A minibinder for a bacterial CoA-binding protein

A leucine stands out among the alanines on one helical face of the target, a bacterial CoA-binding protein. Around it lies a mostly nonpolar site with a few polar and charged side chains, against which variants of a 71-residue minibinder were compared. All structures and binding outcomes here were computed, not measured.

Target sequence: MKTSTLIIGASAKPDRYANKAQRALSEGGRSVIPYNPRGGEIDGLQVVTDLADIEQVIDTITLYVRPSILEPLVPDLIALKPRRVIFNPGTEDAASELAFSAVGVEVVRGCTLVMLGTGQYG

Starting binder sequence: SQLEKDIAEYKRLLSEFLTELENLENSPKTEKRRVFAKYIAPVMKVVTFLPEKYVKEGQSVYKKQFKLIYQ

The predicted pose of the binder on its target:
């Protein structure tokens, strides 16, 4: 069974990398949970607006938000106990990376789409 | 110096964090999680300006507290 992925900064706009990543993950048969405080529905998936509502086991978090948006979310993301967090290009944040690694989460600086296309996503 | 100021701020934040957790010793984990959340980002941000021994120390403290509060 393929891993469950939480997308932080999900977007309905097809030209955004977060949207491309959601479609690629779904087309690959992976379970995907899009998160955005704006809510709604993206490509048939209900968007989560409160991380505390997530009851599913999350293997991977992929980040599509800038550091100022990420930093307040980090405690809630850590509480989900993911195996891995991916900082897509432009989202890197040293303080958040240290916080994730401190609690045993694997920190990856990489492009989710490239990882999917090259077989490195898992 | 700026390094000395940053070390002092790190020590202050870490001390406040641990003191607030001590004051919550008999409180539900949800309150301890609120304190953990309050301090994790500020501590990790200031430690990025410090020598590696402070980075490892800060990470070690938060790893211990995460296990106690979240597991």
């Amino acid at each position: 069974m393929k891993t469950s992925t939480l997308i932080i900064g999900a977007s309905a706009k097809p030209d955004r990398y977060a949207n491309k990543a959601q479609r690629a993950l779904s087309e690959g048969g992976r379970s995907v949970i899009p998160y955005n405080p704006r809510g709604g529905e993206i490509d048939g998936l209900q968007v989560v607006t409160d991380l505390a509502d997530i009851e599913q086991v999350i293997d991977t978090i992929t980040l599509y938000v800038r550091p100022s948006i990420l930093e307040p979310l980090v405690p809630d993301l850590i509480a989900l106990k993911p195996r891995r967090v991916i900082f897509n290009p432009g989202t890197e944040d040293a303080a958040s990376e240290l916080a994730f690694s401190a609690v045993g989460v694997e920190v990856v600086r990489g492009c989710t789409l490239v990882m999917l296309g090259t077989g490195q996503y898992g | 110096s700026q390094l000395e100021k940053d070390i002092a701020e790190y020590k202050r934040l870490l001390s406040e964090f641990l003191t607030e957790l001590e004051n919550l010793e008999n409180s539900p984990k949800t309150e301890k999680r609120r304190v953990f959340a309050k301090y994790i980002a500020p501590v990790m941000k200031v430690v990025t300006f410090l020598p590696e021994k402070y980075v490892k120390e800060g990470q070690s403290v938060y790893k211990k507290q995460f296990k106690l509060i979240y597991q």

The binder met the site with helices 2 and 3, both of which touched target L98. Each variant was made from the baseline, meaning the best design up to that point, and judged against it.

1. With Q59I engineered into helix 3, the binder was predicted to be a looser partner for the target. Binder Q59 had hydrogen-bonded to target S101 and the backbone of L98, while resting against A102. Isoleucine has no polar group to make such bonds, a likely cause of the loss, although the variant could not be placed reliably on the target.

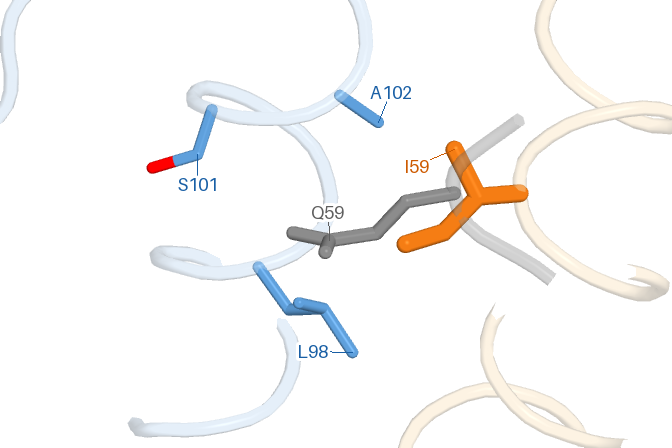
Binder Q59I beside target L98, S101 and A102, with the old side chain in gray, the new one in orange and the target residues in blue. Throughout, dashed lines are the polar contacts of just the one model drawn; some don't hold up in repeat predictions, and the text doesn't count them.

2. Taken alone, the M44V variant was expected to bind less tightly than the baseline. From helix 2, binder M44 had lain across target A95, L98 and A99. No dependable bound arrangement emerged for the variant, but a short, branched valine probably could not cover that nonpolar stretch as methionine did.

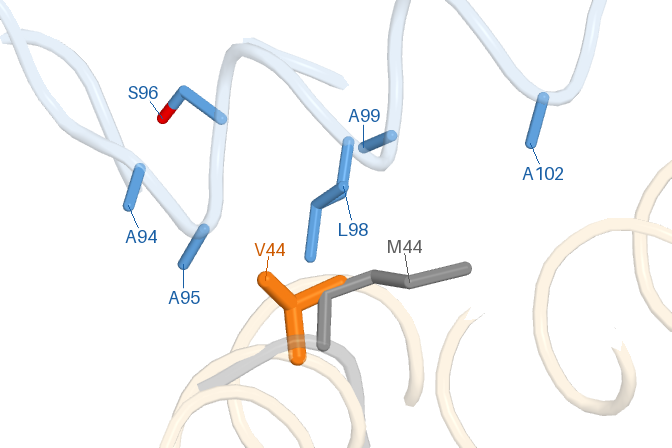
Binder M44V, laid onto the earlier design's pose, with target A94, A95, S96, L98, A99 and A102.

3. In terms of predicted binding, F66N was a step backward from the baseline. The ring of binder F66, in helix 3, had sat against target I78 and V103. A small polar amide is presumably a poor match for those hydrocarbon side chains, though the model left its position uncertain.

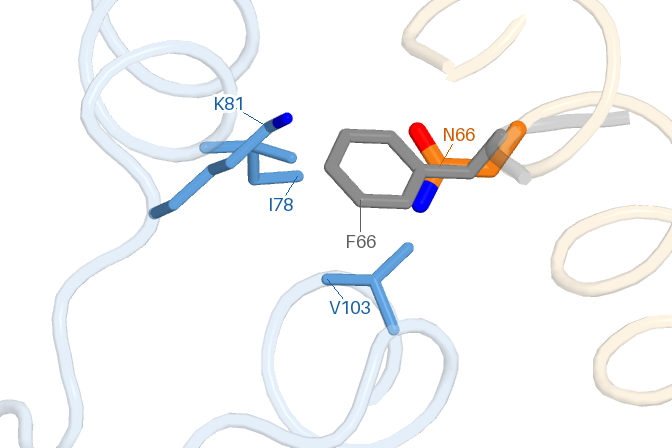
Binder F66N, overlaid on the earlier design's pose, with target I78, K81 and V103.

4. When Y70R was applied, the modelled hold on the target weakened. Binder Y70, at the end of helix 3, had leaned on target A79 and hydrogen-bonded through its own backbone to target K81. The variant had no well-defined placement. Losing the ring may have mattered, as may bringing a positive charge near the lysine.

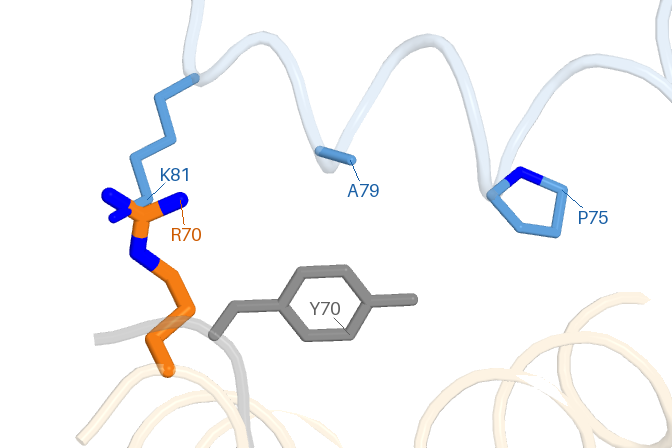
Binder Y70R, laid onto the earlier design's pose, with target P75, A79 and K81.

5. With K45Y and K63Y built in, the target was predicted to find the binder a looser partner. Binder K45, in helix 2, had formed a salt bridge with target E71 and touched A95, whereas binder K63, in helix 3, only grazed target A102. The lost charge pair is a plausible cause, but the mutations came together and neither tyrosine could be located with confidence.

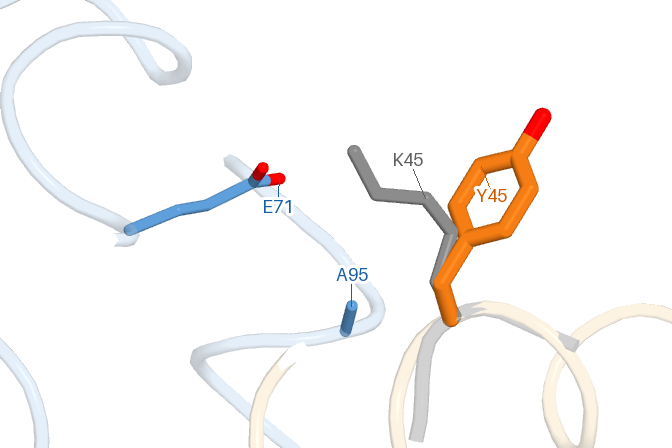
Binder K45Y, overlaid on the earlier design's pose, with target E71 and A95.

6. Taken as a pair, K63G and Q71N were expected to make the binder hold the target far more tightly than the baseline did. At the binder's C-terminus, Q71 had only brushed target K81, and the shorter N71 hydrogen-bonded to it. Binder G63, like the lysine before it, scarcely reached target A102. The new bond may have helped, as may removing a long charged side chain, but neither mutation was tested separately. Both were carried forward in the new baseline.

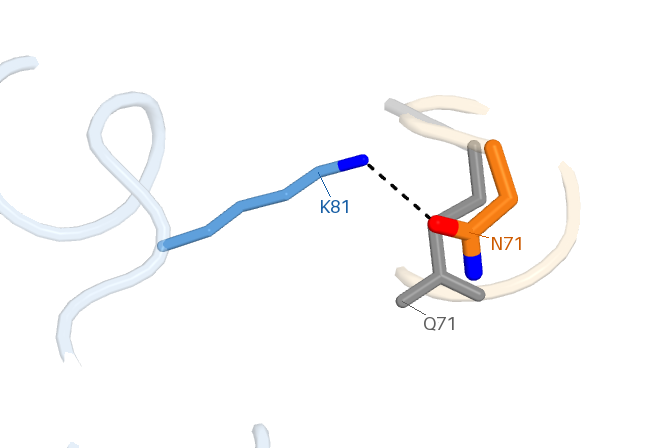
Binder Q71N beside target K81.

7. For computed binding, A37M with F66Y was a large step backward. Binder A37, in helix 2, had fitted against target P75, and binder F66 against target I78, K81 and V103. The variant found no reliable position. Methionine may have crowded the proline, or the tyrosine hydroxyl may have been unwelcome in a largely nonpolar patch.

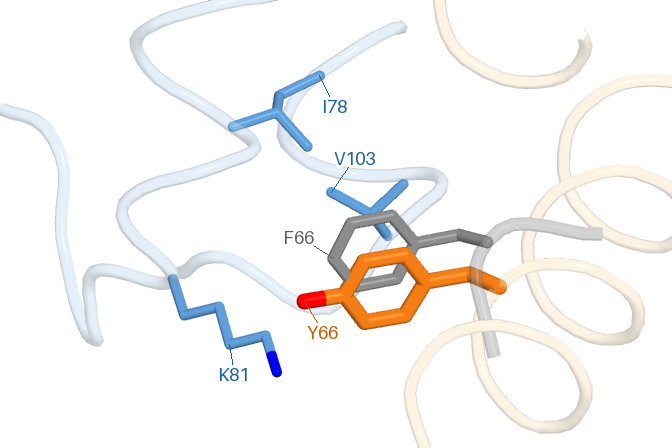
Binder F66Y with target I78, K81 and V103.

8. When Q59S was applied, binding was predicted to weaken greatly. Serine can form hydrogen bonds, but it is probably too short to reach target S101 and the L98 backbone as binder Q59 had done. Its own contacts could not be established. Together with Q59I, this suggested that the position needed both length and polarity.

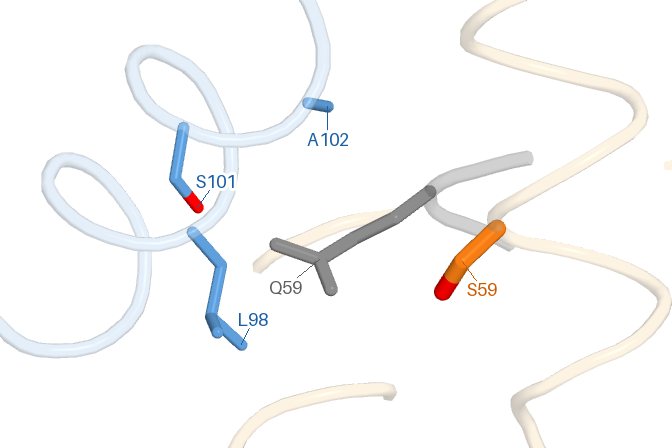
Binder Q59S, laid onto the earlier design's pose, with target L98, S101 and A102.

9. Engineering in V47M and F66S made the binder a much looser partner in the prediction. In helix 2, binder M47 settled against target L98, which valine had hardly reached. Binder S66, however, kept only target V103 and lost the ring's contacts with I78 and K81. That loss probably outweighed any gain at L98, although the effects were not separated.

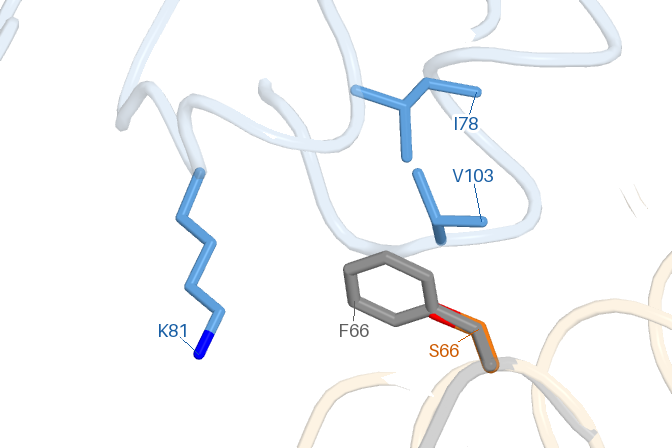
Binder F66S with target I78, K81 and V103.

10. On its own, the F36Y variant was expected to bind far less tightly than the baseline. This helix 2 position made only glancing contact with target V103, both before and after the hydroxyl was added. The contacts did not explain so large a drop.

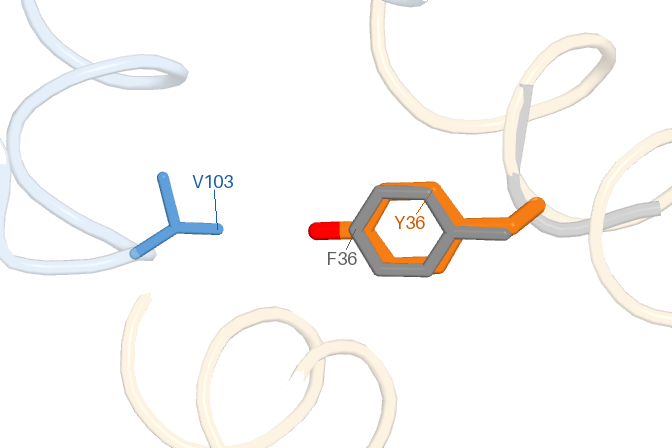
Binder F36Y beside target V103.

11. In terms of modelled binding, Q59R was a step down from the baseline. Binder R59 lay along target L98, S101 and A102 and still hydrogen-bonded to S101, but it lacked glutamine's bond to the L98 backbone. Keeping part of the polar interaction may be why arginine cost less than serine.

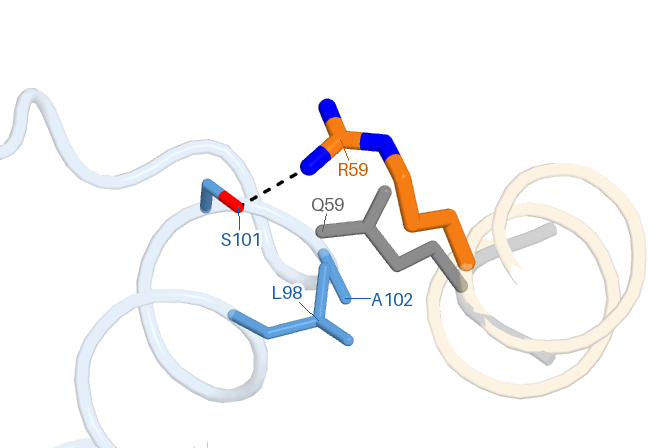
Binder Q59R with target L98, S101 and A102.

12. When T48E and Q59K were applied together, the predicted grip on the target weakened sharply. Binder T48, in helix 2, had rested on target A94 and A95, which offer no partner for a glutamate's charge. Lysine, meanwhile, removed the amide with which binder Q59 had bonded to target L98 and S101. Either change could have been responsible, and the variant's bound geometry remained unresolved.

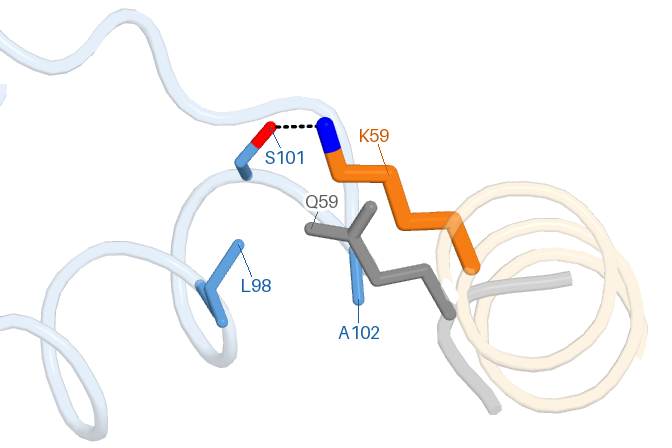
Binder Q59K with target L98, S101 and A102.

13. With A37I introduced, the binder was computed to be a far looser partner. Binder I37 touched target P75 just as alanine had, so no lost contact accounted for the result. The helix may need a small residue to sit close to the proline, an inference also consistent with the variant containing A37M.

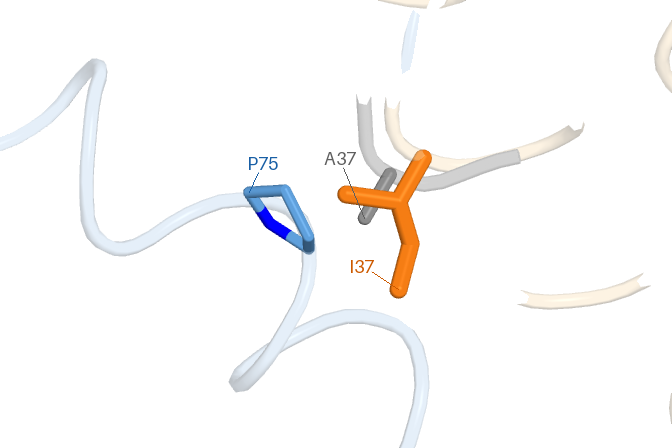
Binder A37I beside target P75.

14. Taken alone, the V47L variant was predicted to bind more tightly than the baseline. Binder L47 only skimmed target L98, as valine had, so the contacts gave no clear reason. Leucine generally suits a helix better than valine does and may have steadied helix 2. V47L joined K63G and Q71N in the baseline.

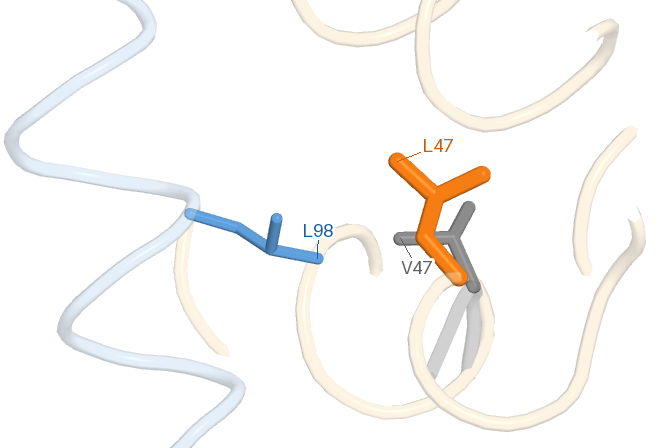
Binder V47L beside target L98.

15. In terms of predicted binding, A41M was an improvement over the baseline. Binder A41, in helix 2, had made no lasting contact with the target, whereas M41 reached target E71, V74, A95 and S96. The long, flexible side chain probably filled space that alanine had left empty between the target's helices. A41M was added to the baseline.

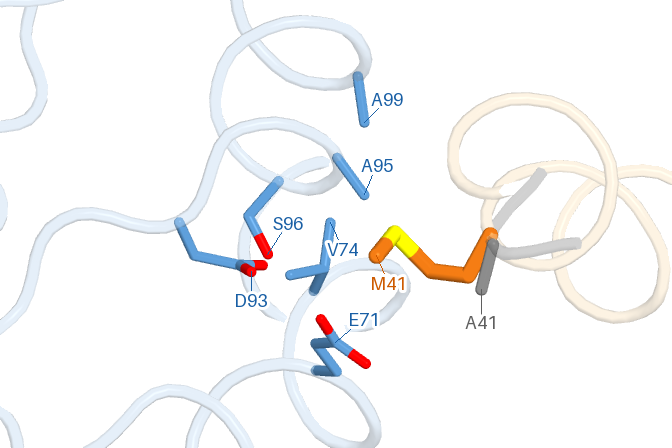
Binder A41M with target E71, V74, D93, A95, S96 and A99.

16. When F49K and Y70F were applied, binding was expected to persist about unchanged. Binder position 49, in helix 2, had no consistent target contact with either side chain. Binder F70 kept both the contact with target A79 and the backbone hydrogen bond to target K81, suggesting that the tyrosine hydroxyl was dispensable. Neither mutation was carried forward.

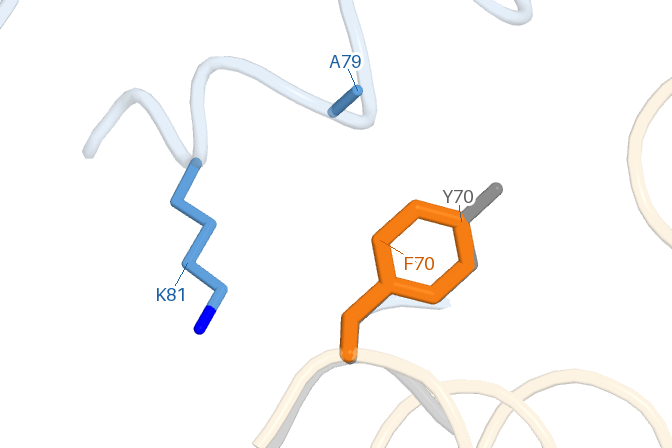
Binder Y70F with target A79 and K81.

The best design overall carried A41M, V47L, K63G and Q71N. It was predicted to bind far better than the starting binder, and its interface was modelled with confidence.

Final binder sequence: SQLEKDIAEYKRLLSEFLTELENLENSPKTEKRRVFAKYIMPVMKVLTFLPEKYVKEGQSVYGKQFKLIYN

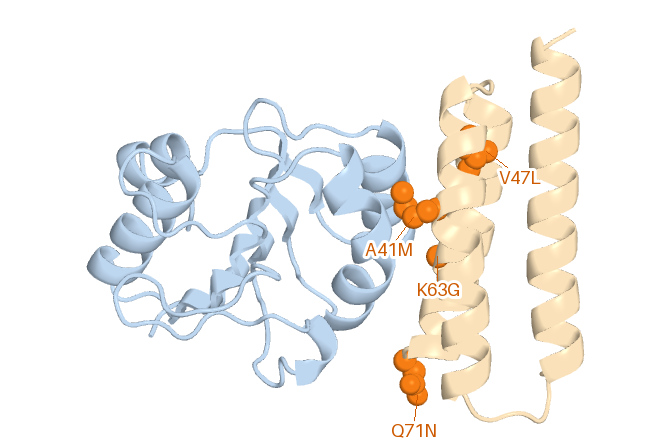
The whole final complex, with the target in pale blue, the binder in pale orange and the side chains that differ from the start as orange spheres.

Along binder helix 2, the predictions favored nonpolar side chains sized to the target surface. Methionine suited position 41, reaching toward target V74 and A95, and position 44, spanning target A95, L98 and A99. Alanine was preferred at 37, opposite target P75, with phenylalanine at 36 and leucine at 47 on the fringe. Binder K45 supplied the salt bridge to target E71. Binder I40, T48 and V55 also lined the interface, but none was varied alone.

Along helix 3, the predictions favored glutamine at 59, bonding to target S101 and the L98 backbone, phenylalanine at 66 against target I78, K81 and V103, and an aromatic ring at 70 over target A79. Binder G63 and N71 were favored as a pair, although the N71 hydrogen bond was not among the final design's main contacts. The changes they argued against were replacing binder Q59, shortening M44, enlarging A37, adding a hydroxyl to F36, and exchanging the ring at 66 or 70 for a polar or charged side chain.